# Shaping a minibinder for a DUF3467 protein

The starting design is an 85-residue minibinder with four strands and a helix, and it has no reliably predicted position on its target, a DUF3467 domain-containing protein from Bacteroidota. All structures and binding effects described here come from computation, and none has been measured.

Target sequence: MSKSKNQNSKINIEIDENTAHGTYSNLAIINHSVSEFVIDFISIMPGQKKNQVKSRIIITPQHAKKLSNALDANIRKFEESFGSIKNYDNPKYNLNFGPTGKA

Starting design: GLPYVPYSVSEFKAPNGEERPLTVIVDSSVSPEEVADVLVQYLESTFGLEEPEDFSVYLVVREDEDGNEALYLEVDFASLEDLRQ

Predicted structure:
């Protein structure tokens, strides 16, 4: 009964099947200008010859700041429930790939 | 493998003269070679760099401002730097 009365609300939000499945991302690139932040989500797959940006999100600096705060808050809730996320981004070694001209 | 690693590429200018600082976040499952390959393709496609042999991509472990180790992405625009002299 309540569902039928809510169908005539002001804005309908739809999601297509490809978007609803989601996209796995193991690499993200963030850049900005004065007026915009660009967040590109990339998925690197073994054996793939070309890696493409799977999703590009363009938002204002103000929205980017809100997004960052919201993500942090959600991570804190996760850690309250499941314990601290172990961060393995502190290895002690030097990596040097040299020129990347694709010899 | 390495967990998520914040990167930055400072003082990058696209060929149109626009400065666009970059930050790269990578999952620990991604190899350093794969990061370099993707970044080369990204710079070409997103910023219109037409000669990828004119730059090099390096992953370097350095301390951040808090003293924690982090991977830093360094891009060397050797041909552009030579022209600036």
């Amino acid at each position: 009964m309540s569902k039928s009365k809510n169908q005539n609300s002001k804005i309908n939000i739809e999601i297509d099947e490809n978007t609803a499945h989601g996209t796995y991302s193991n690499l993200a690139i963030i850049n900005h200008s004065v007026s915009e932040f660009v967040i590109d989500f990339i998925s690197i797959m073994p054996g793939q010859k070309k890696n493409q940006v799977k999703s590009r999100i363009i938002i204002t600096p103000q929205h980017a700041k809100k997004l960052s705060n919201a993500l942090d808050a959600n991570i804190r809730k996760f850690e309250e429930s499941f314990g601290s996320i172990k961060n393995y981004d502190n290895p002690k070694y030097n990596l040097n790939f040299g020129p990347t001209g694709k010899a | 493998g390495l967990p998520y690693v914040p990167y930055s590429v400072s003082e990058f200018k696209a060929p149109n003269g626009e400065e666009r600082p970059l930050t790269v976040i990578v999952d620990s499952s991604v190899s350093p070679e794969e990061v370099a390959d993707v970044l080369v393709q990204y710079l070409e496609s997103t910023f219109g760099l037409e000669e990828p042999e004119d730059f090099s991509v390096y992953l370097v472990v350095r301390e951040d401002e808090d003293g924690n180790e982090a991977l830093y992405l360094e891009v060397d625009f050797a041909s552009l730097e030579d022209l600036r002299q």

Each candidate makes a few swaps in the parent sequence, meaning the best design so far, and is compared with it. Residues belong to the binder unless identified as the target's.

## The helix and the sheet

What happens with T23L in strand 2 and V38L in the helix? With the parent's placement uncertain, neither Thr23 nor Val38 has a known partner.

Result: The pair is computed to be unfavorable and is dropped. The binder still has no dependable placement, so contacts offer no explanation.

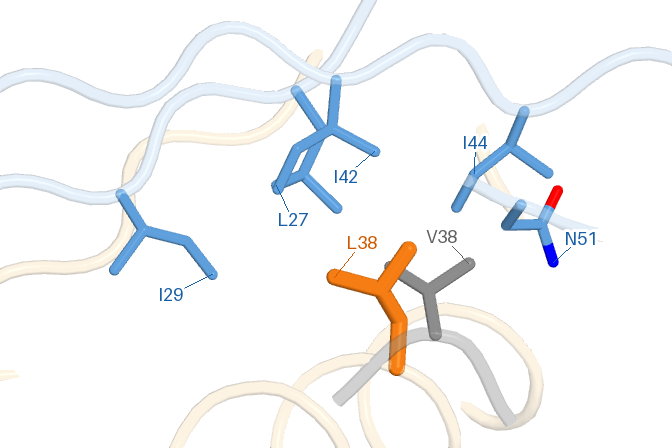
V38L near target Leu27, Ile29, Ile42, Ile44 and Asn51, with the old side chain gray, the new one orange and the target's residues blue. Here and below, any dashes link polar atoms that lie close in one sampled model; only those that persist from model to model count as bonds in the text.

How do T23I, the loop swap E53P and F55M in strand 3 fare? None of the original residues has an established target contact.

Result: Predicted binding is about the same, and the parent stays. These mostly nonpolar replacements leave the docking unresolved.

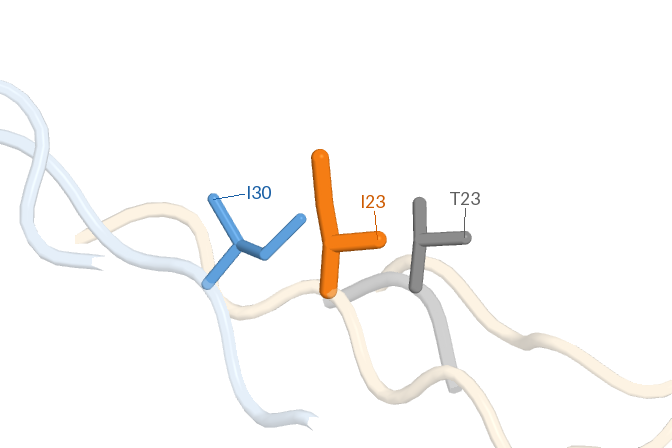
T23I beside target Ile30.

What about larger aromatic side chains, with F55W in strand 3 and L71F in strand 4? What Phe55 and Leu71 touch is unknown.

Result: The modelled interaction hardly changes, so neither swap is kept. The extra ring surface brings no definite binding arrangement.

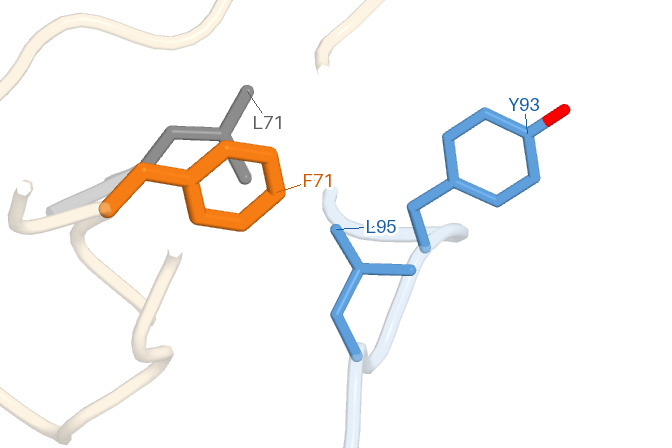
L71F with target Tyr93 and Leu95.

What follows from E33D and V35I in the helix, together with F55D? Glu33, Val35 and Phe55 have no assignable partners.

Result: The combination is expected to hurt and is set aside. Docking remains uncertain. Putting a charge in place of Phe55 might disturb the binder's own packing, but that swap is not tested alone.

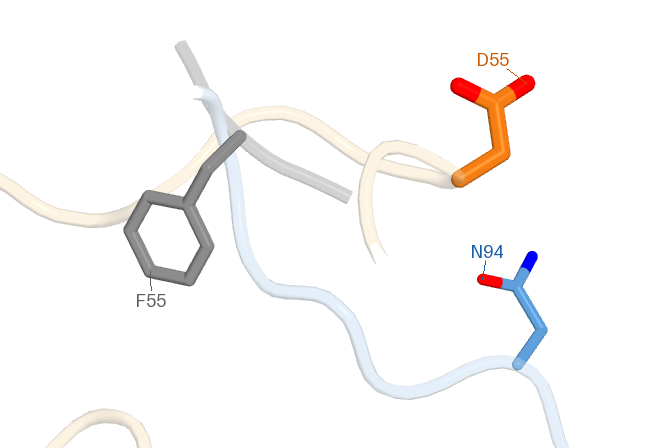
F55D near target Asn94, with the old binder laid onto the new pose.

How does the design respond to P32Q in the helix and L59Y in strand 3? Neither Pro32 nor Leu59 can be tied to a target residue.

Result: The computed effect is roughly neutral, and the parent is retained. The new polar groups bring no trustworthy interface into view.

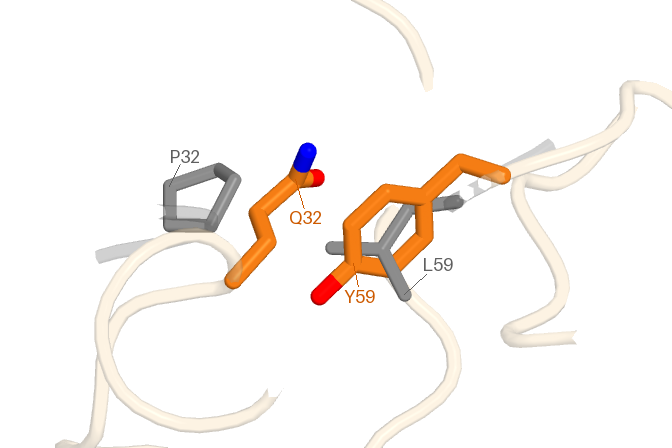
L59Y and P32Q, with the old binder laid onto the new pose and no target residue close enough to draw.

And if P32A is paired with E69Q in strand 4? Like Pro32, Glu69 has no identified contact.

Result: No real difference in binding is predicted, and both swaps are discarded. Removing the proline ring and one negative charge leaves the placement as unclear as before.

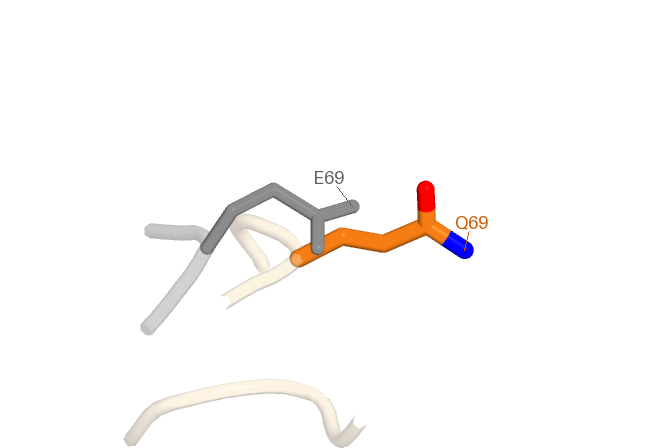
E69Q, with the old binder laid onto the new pose and no target residue within drawing range.

## Strand 2 and its surroundings

What do T23Y in strand 2 and V57H in strand 3 do? Both put a ring in place of a small branched residue with no known target partner.

Result: They are predicted to diminish binding, so the parent stands. There is still no reliable interface from which to read a cause.

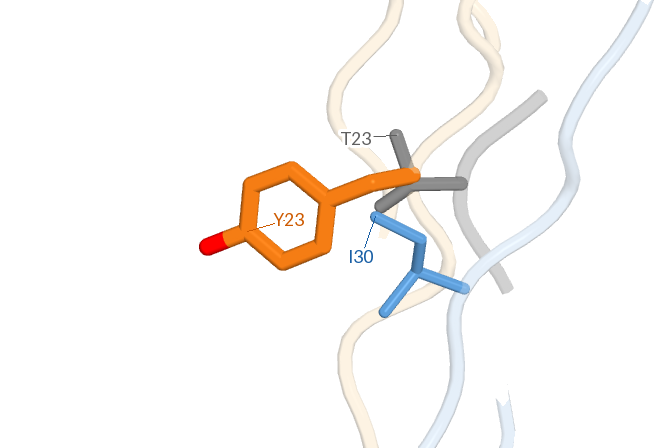
T23Y next to target Ile30.

What comes of P21V and T23N, both in strand 2? Neither Pro21 nor Thr23 has a defined contact in the parent.

Result: The modelled interaction gets stronger, and this candidate becomes the parent sequence. The binder now has a credible position. Val21 rests against target His32 and forms a backbone hydrogen bond with it, while Asn23 bonds backbone to backbone with target Ile30.

This is the pattern of two strands pairing edge to edge. Proline has no backbone NH to donate, so replacing it plausibly frees the strand to pair, and valine is well suited to a sheet. Because the swaps arrive together, their separate contributions are unknown.

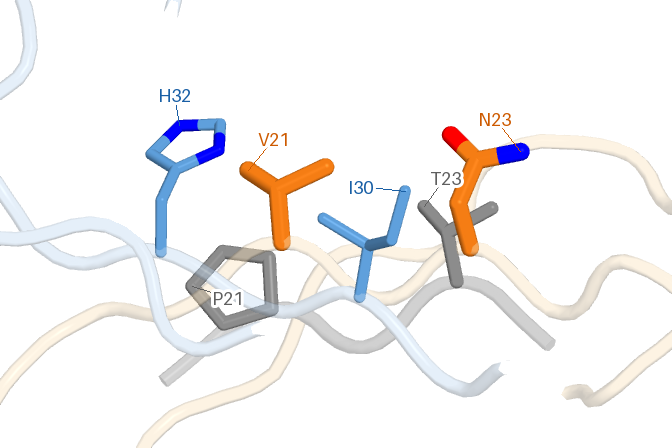
P21V and T23N alongside target Ile30 and His32.

What is the effect of I25V and V26A in strand 2, plus T46E in the helix? Ile25 has a backbone hydrogen bond to target Ala28 and leans on target Ile30. Val26 lies against target Leu27, and Thr46 only grazes target Arg56.

Result: This set is expected to help, and all three swaps carry forward. Val25 keeps the backbone bond and now nestles against target Ala28, Ala26 still meets target Leu27, and Glu46 forms a salt bridge with target Arg56.

The binder also shifts. Tyr4 gains a backbone bond to target Pro91, Leu22 reaches target Asn31 and Leu71 meets target Leu95, while Val30 leaves target Ile44. The new charge pair is a plausible source of the gain, and smaller side chains may also let the strands sit more comfortably.

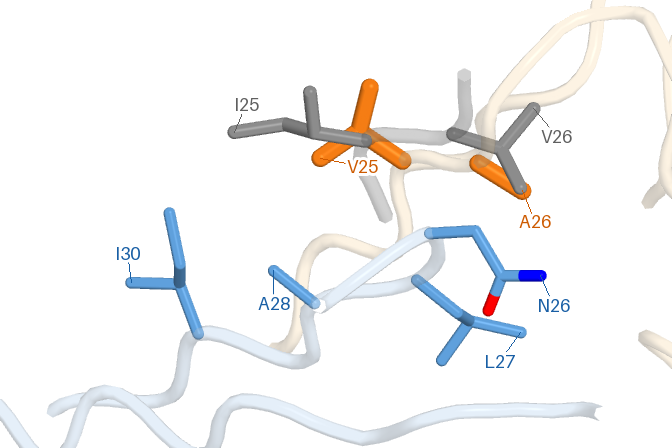
I25V and V26A with target Asn26, Leu27, Ala28 and Ile30.

Where do L22I in strand 2 and V61E in strand 3 lead? Leu22 sits against target Ile29 and Asn31, and Val61 touches target Leu95.

Result: The swaps are computed to be favorable and join the parent sequence. Ile22 keeps both neighbors, whereas Glu61 has no persistent target contact. As the binder moves, Leu2 and Tyr4 lose their backbone bonds to target Tyr93 and Pro91, respectively, and Pro32 parts from target Tyr93.

The lost contacts do not explain the gain, though they suggest that the target's C-terminal stretch is dispensable. Isoleucine branches close to the backbone and favors strands, which may steady the pairing.

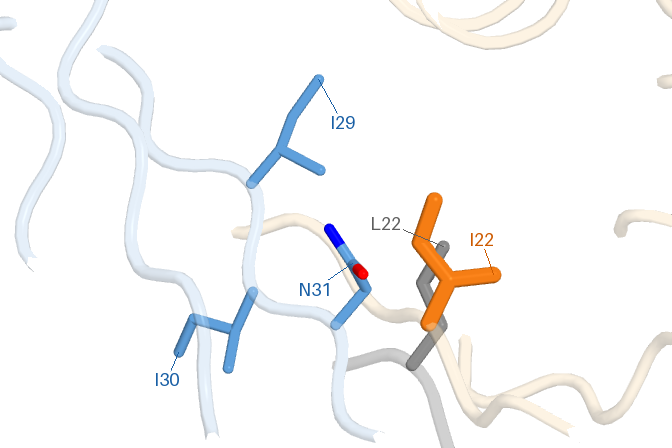
L22I among target Ile29, Ile30 and Asn31.

## The loops, strand 1 and the start of the helix

What changes with the loop swap Y7S, A14T in strand 1 and E34V in the helix? Tyr7 and Ala14 make no lasting target contact, and Glu34 just brushes target Ile44.

Result: The three are predicted to boost binding, making this the new parent. Ser7 and Thr14 remain off the interface, while Val34 settles against target Ile44. The binder repositions, costing Glu18 a hydrogen bond to target Ser33 and Val38 its contacts with target Ile42 and Ile44.

A nonpolar valine should suit an isoleucine neighbor better than a charged glutamate does. That is the likeliest reading, though the other swaps could act through the fold.

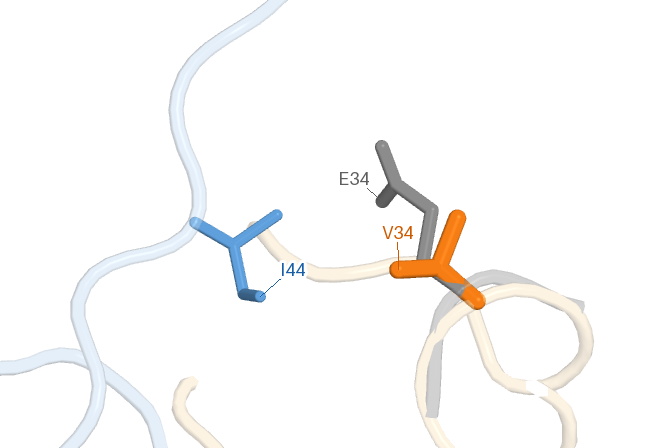
E34V beside target Ile44.

How do the loop swaps Y4L, E50V and E51A compare? In this parent, none of the three positions consistently touches the target.

Result: Computed binding stays about level, and the swaps are not adopted. The replacements find no steady partners either, probably because these loops lie outside the binding surface.

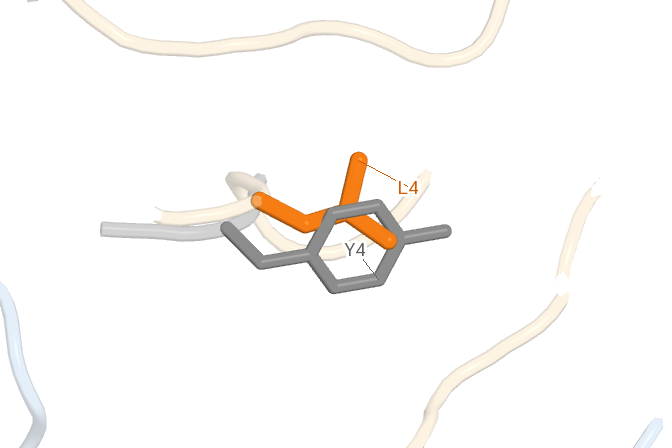
Y4L, with no target residue near enough to draw.

What about changing charges with E11R in strand 1 and S29D in the loop after strand 2? Glu11 has no regular target partner, and Ser29 lightly touches target Asn26.

Result: The pair is expected to make little difference, so the parent holds. Arg11 stays unengaged, and Asp29 merely skims target Tyr24 and Asn26. Neither charge finds an opposite one on the target, which may explain the indifference.

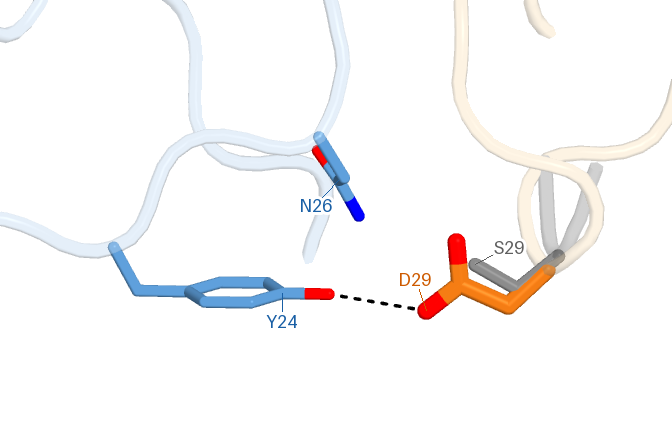
S29D near target Tyr24 and Asn26.

## Strand 2 and the helix face

What happens when strand 2 takes E18A, N23R and A26V? Glu18 touches target Ser33 and lies near the like-charged target Glu36. Asn23 has its backbone bond to target Ile30, and Ala26 contacts target Leu27.

Result: The modelled interaction gets much weaker, and the candidate is rejected. Ala18 has no steady contact, though Arg23 and Val26 preserve their predecessors' interactions. The binder shifts, separating Val24 from target Ile29 and Val25 from target Ala28.

The longer Arg23 or bulkier Val26 may disturb the close fit along the strand, but the blame cannot be assigned. Any relief from removing Glu18's charge is evidently outweighed.

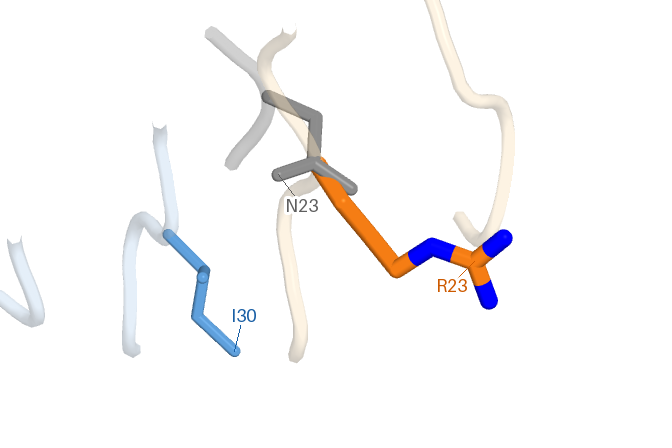
N23R next to target Ile30.

How does strand 2 respond to R20H and V25F? Arg20 hydrogen-bonds to target Asn31, lies along target His32 and Ser33, and forms a salt bridge with target Glu36. Val25 touches target Ala28 and shares a backbone bond with it.

Result: This pair is computed to be unfavorable and is not kept. His20 retains only the bond to target Asn31. Phe25 keeps its hold on target Ala28 and adds target Ile30. Elsewhere, Ile22 loses target Ile29 and Tyr42 loses its hydrogen bond to target Asp40, although Glu18 is no longer close to target Glu36.

Histidine is shorter than arginine and mostly uncharged, so the missing salt bridge is a likely cost. The ring at position 25 may also displace neighboring contacts.

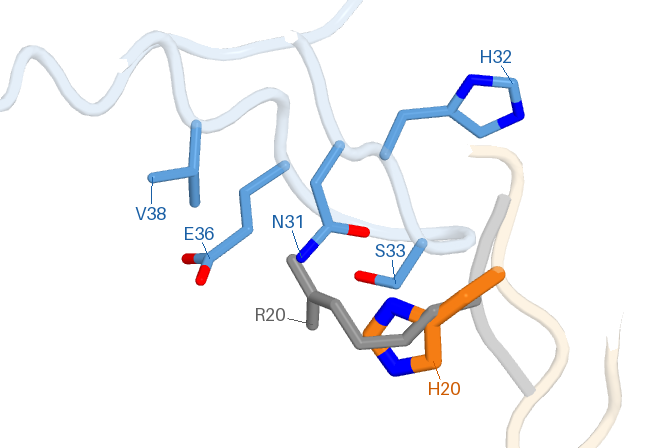
R20H with target Asn31, His32, Ser33, Glu36 and Val38.

What is the outcome of V25W, the loop swap D27T and Y42K in the helix? Val25 pairs with target Ala28 and Asp27 with target Asn26, each through a backbone bond and close contact. Tyr42 lies against target Ile29 and Asp40 and hydrogen-bonds to target Asn31 and Asp40.

Result: These swaps are predicted to diminish binding sharply, and the parent is unchanged. Trp25 and Thr27 keep the existing contacts, with Trp25 also reaching target Asn26. Lys42 still touches target Ile29 and forms a salt bridge with target Asp40, but loses the bond to target Asn31 and sits near the positive target Arg56. The binder shifts, Glu46 comes close to the negative target Asp40, and Phe47 leaves target Asn31.

One new salt bridge seems to be poor compensation for two like-charge encounters and the loss of tyrosine's ring and hydroxyl. Tryptophan's bulk may contribute as well.

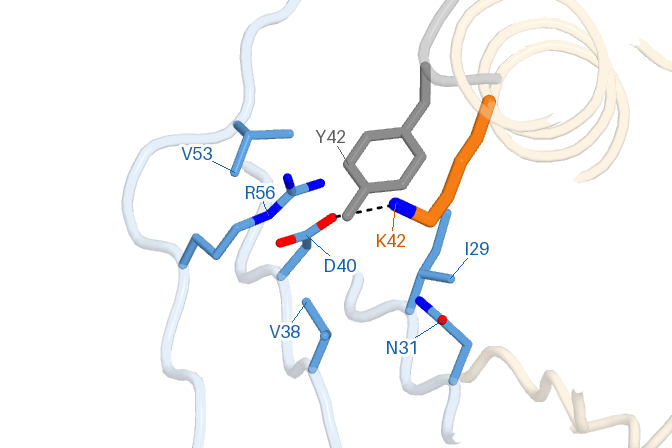
Y42K amid target Ile29, Asn31, Val38, Asp40, Val53 and Arg56.

## The interface as a whole

The best design overall carries Y7S, A14T, P21V, L22I, T23N, I25V, V26A, E34V, T46E and V61E. It is predicted to bind far better than the start, with a confidently modelled interface.

Final design: GLPYVPSSVSEFKTPNGEERVINVVADSSVSPEVVADVLVQYLESEFGLEEPEDFSVYLVEREDEDGNEALYLEVDFASLEDLRQ

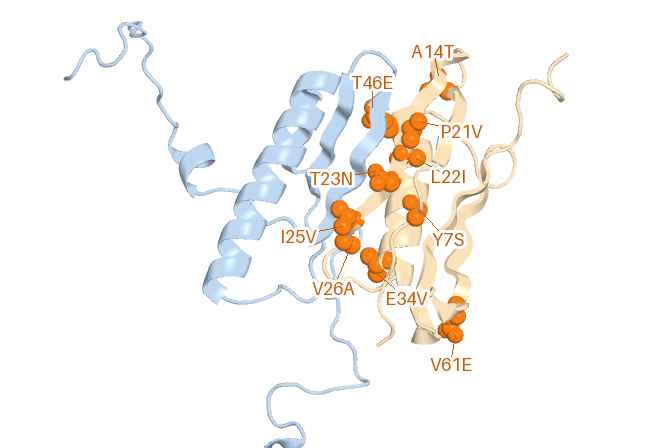
The final complex, with the target pale blue, the binder pale orange and side chains that differ from the start shown as orange spheres.

The predictions favor a binder that pairs a strand with target residues 26 to 32. Val21, Asn23, Val25 and Asp27 make backbone hydrogen bonds to target His32, Ile30, Ala28 and Asn26, respectively. Between them, the compact nonpolar side chains of Ile22, Val24 and Ala26 cover target Ile29 and Leu27.

The helix and the loop before it supply more nonpolar contact, with Val30 and Val34 on target Ile44, and Val35 and Val38 on target Leu27. Tyr42 offers both a ring and a hydrogen-bonding group to target Ile29, Asn31 and Asp40, and Phe47 also meets target Asn31. Complementary charges flank this core: positive Arg20 for target Glu36, and negative Glu46 for target Arg56.

With the caution that every swap is tested in combination, the predictions argue against proline at position 21, large rings at 25, and added bulk at 23 and 26. They also disfavor replacing Arg20 with histidine, or putting a positive charge at 42 beside target Arg56. Contacts with the target's C-terminal stretch appear optional, and extra nonpolar residues in distant loops bring no predicted benefit.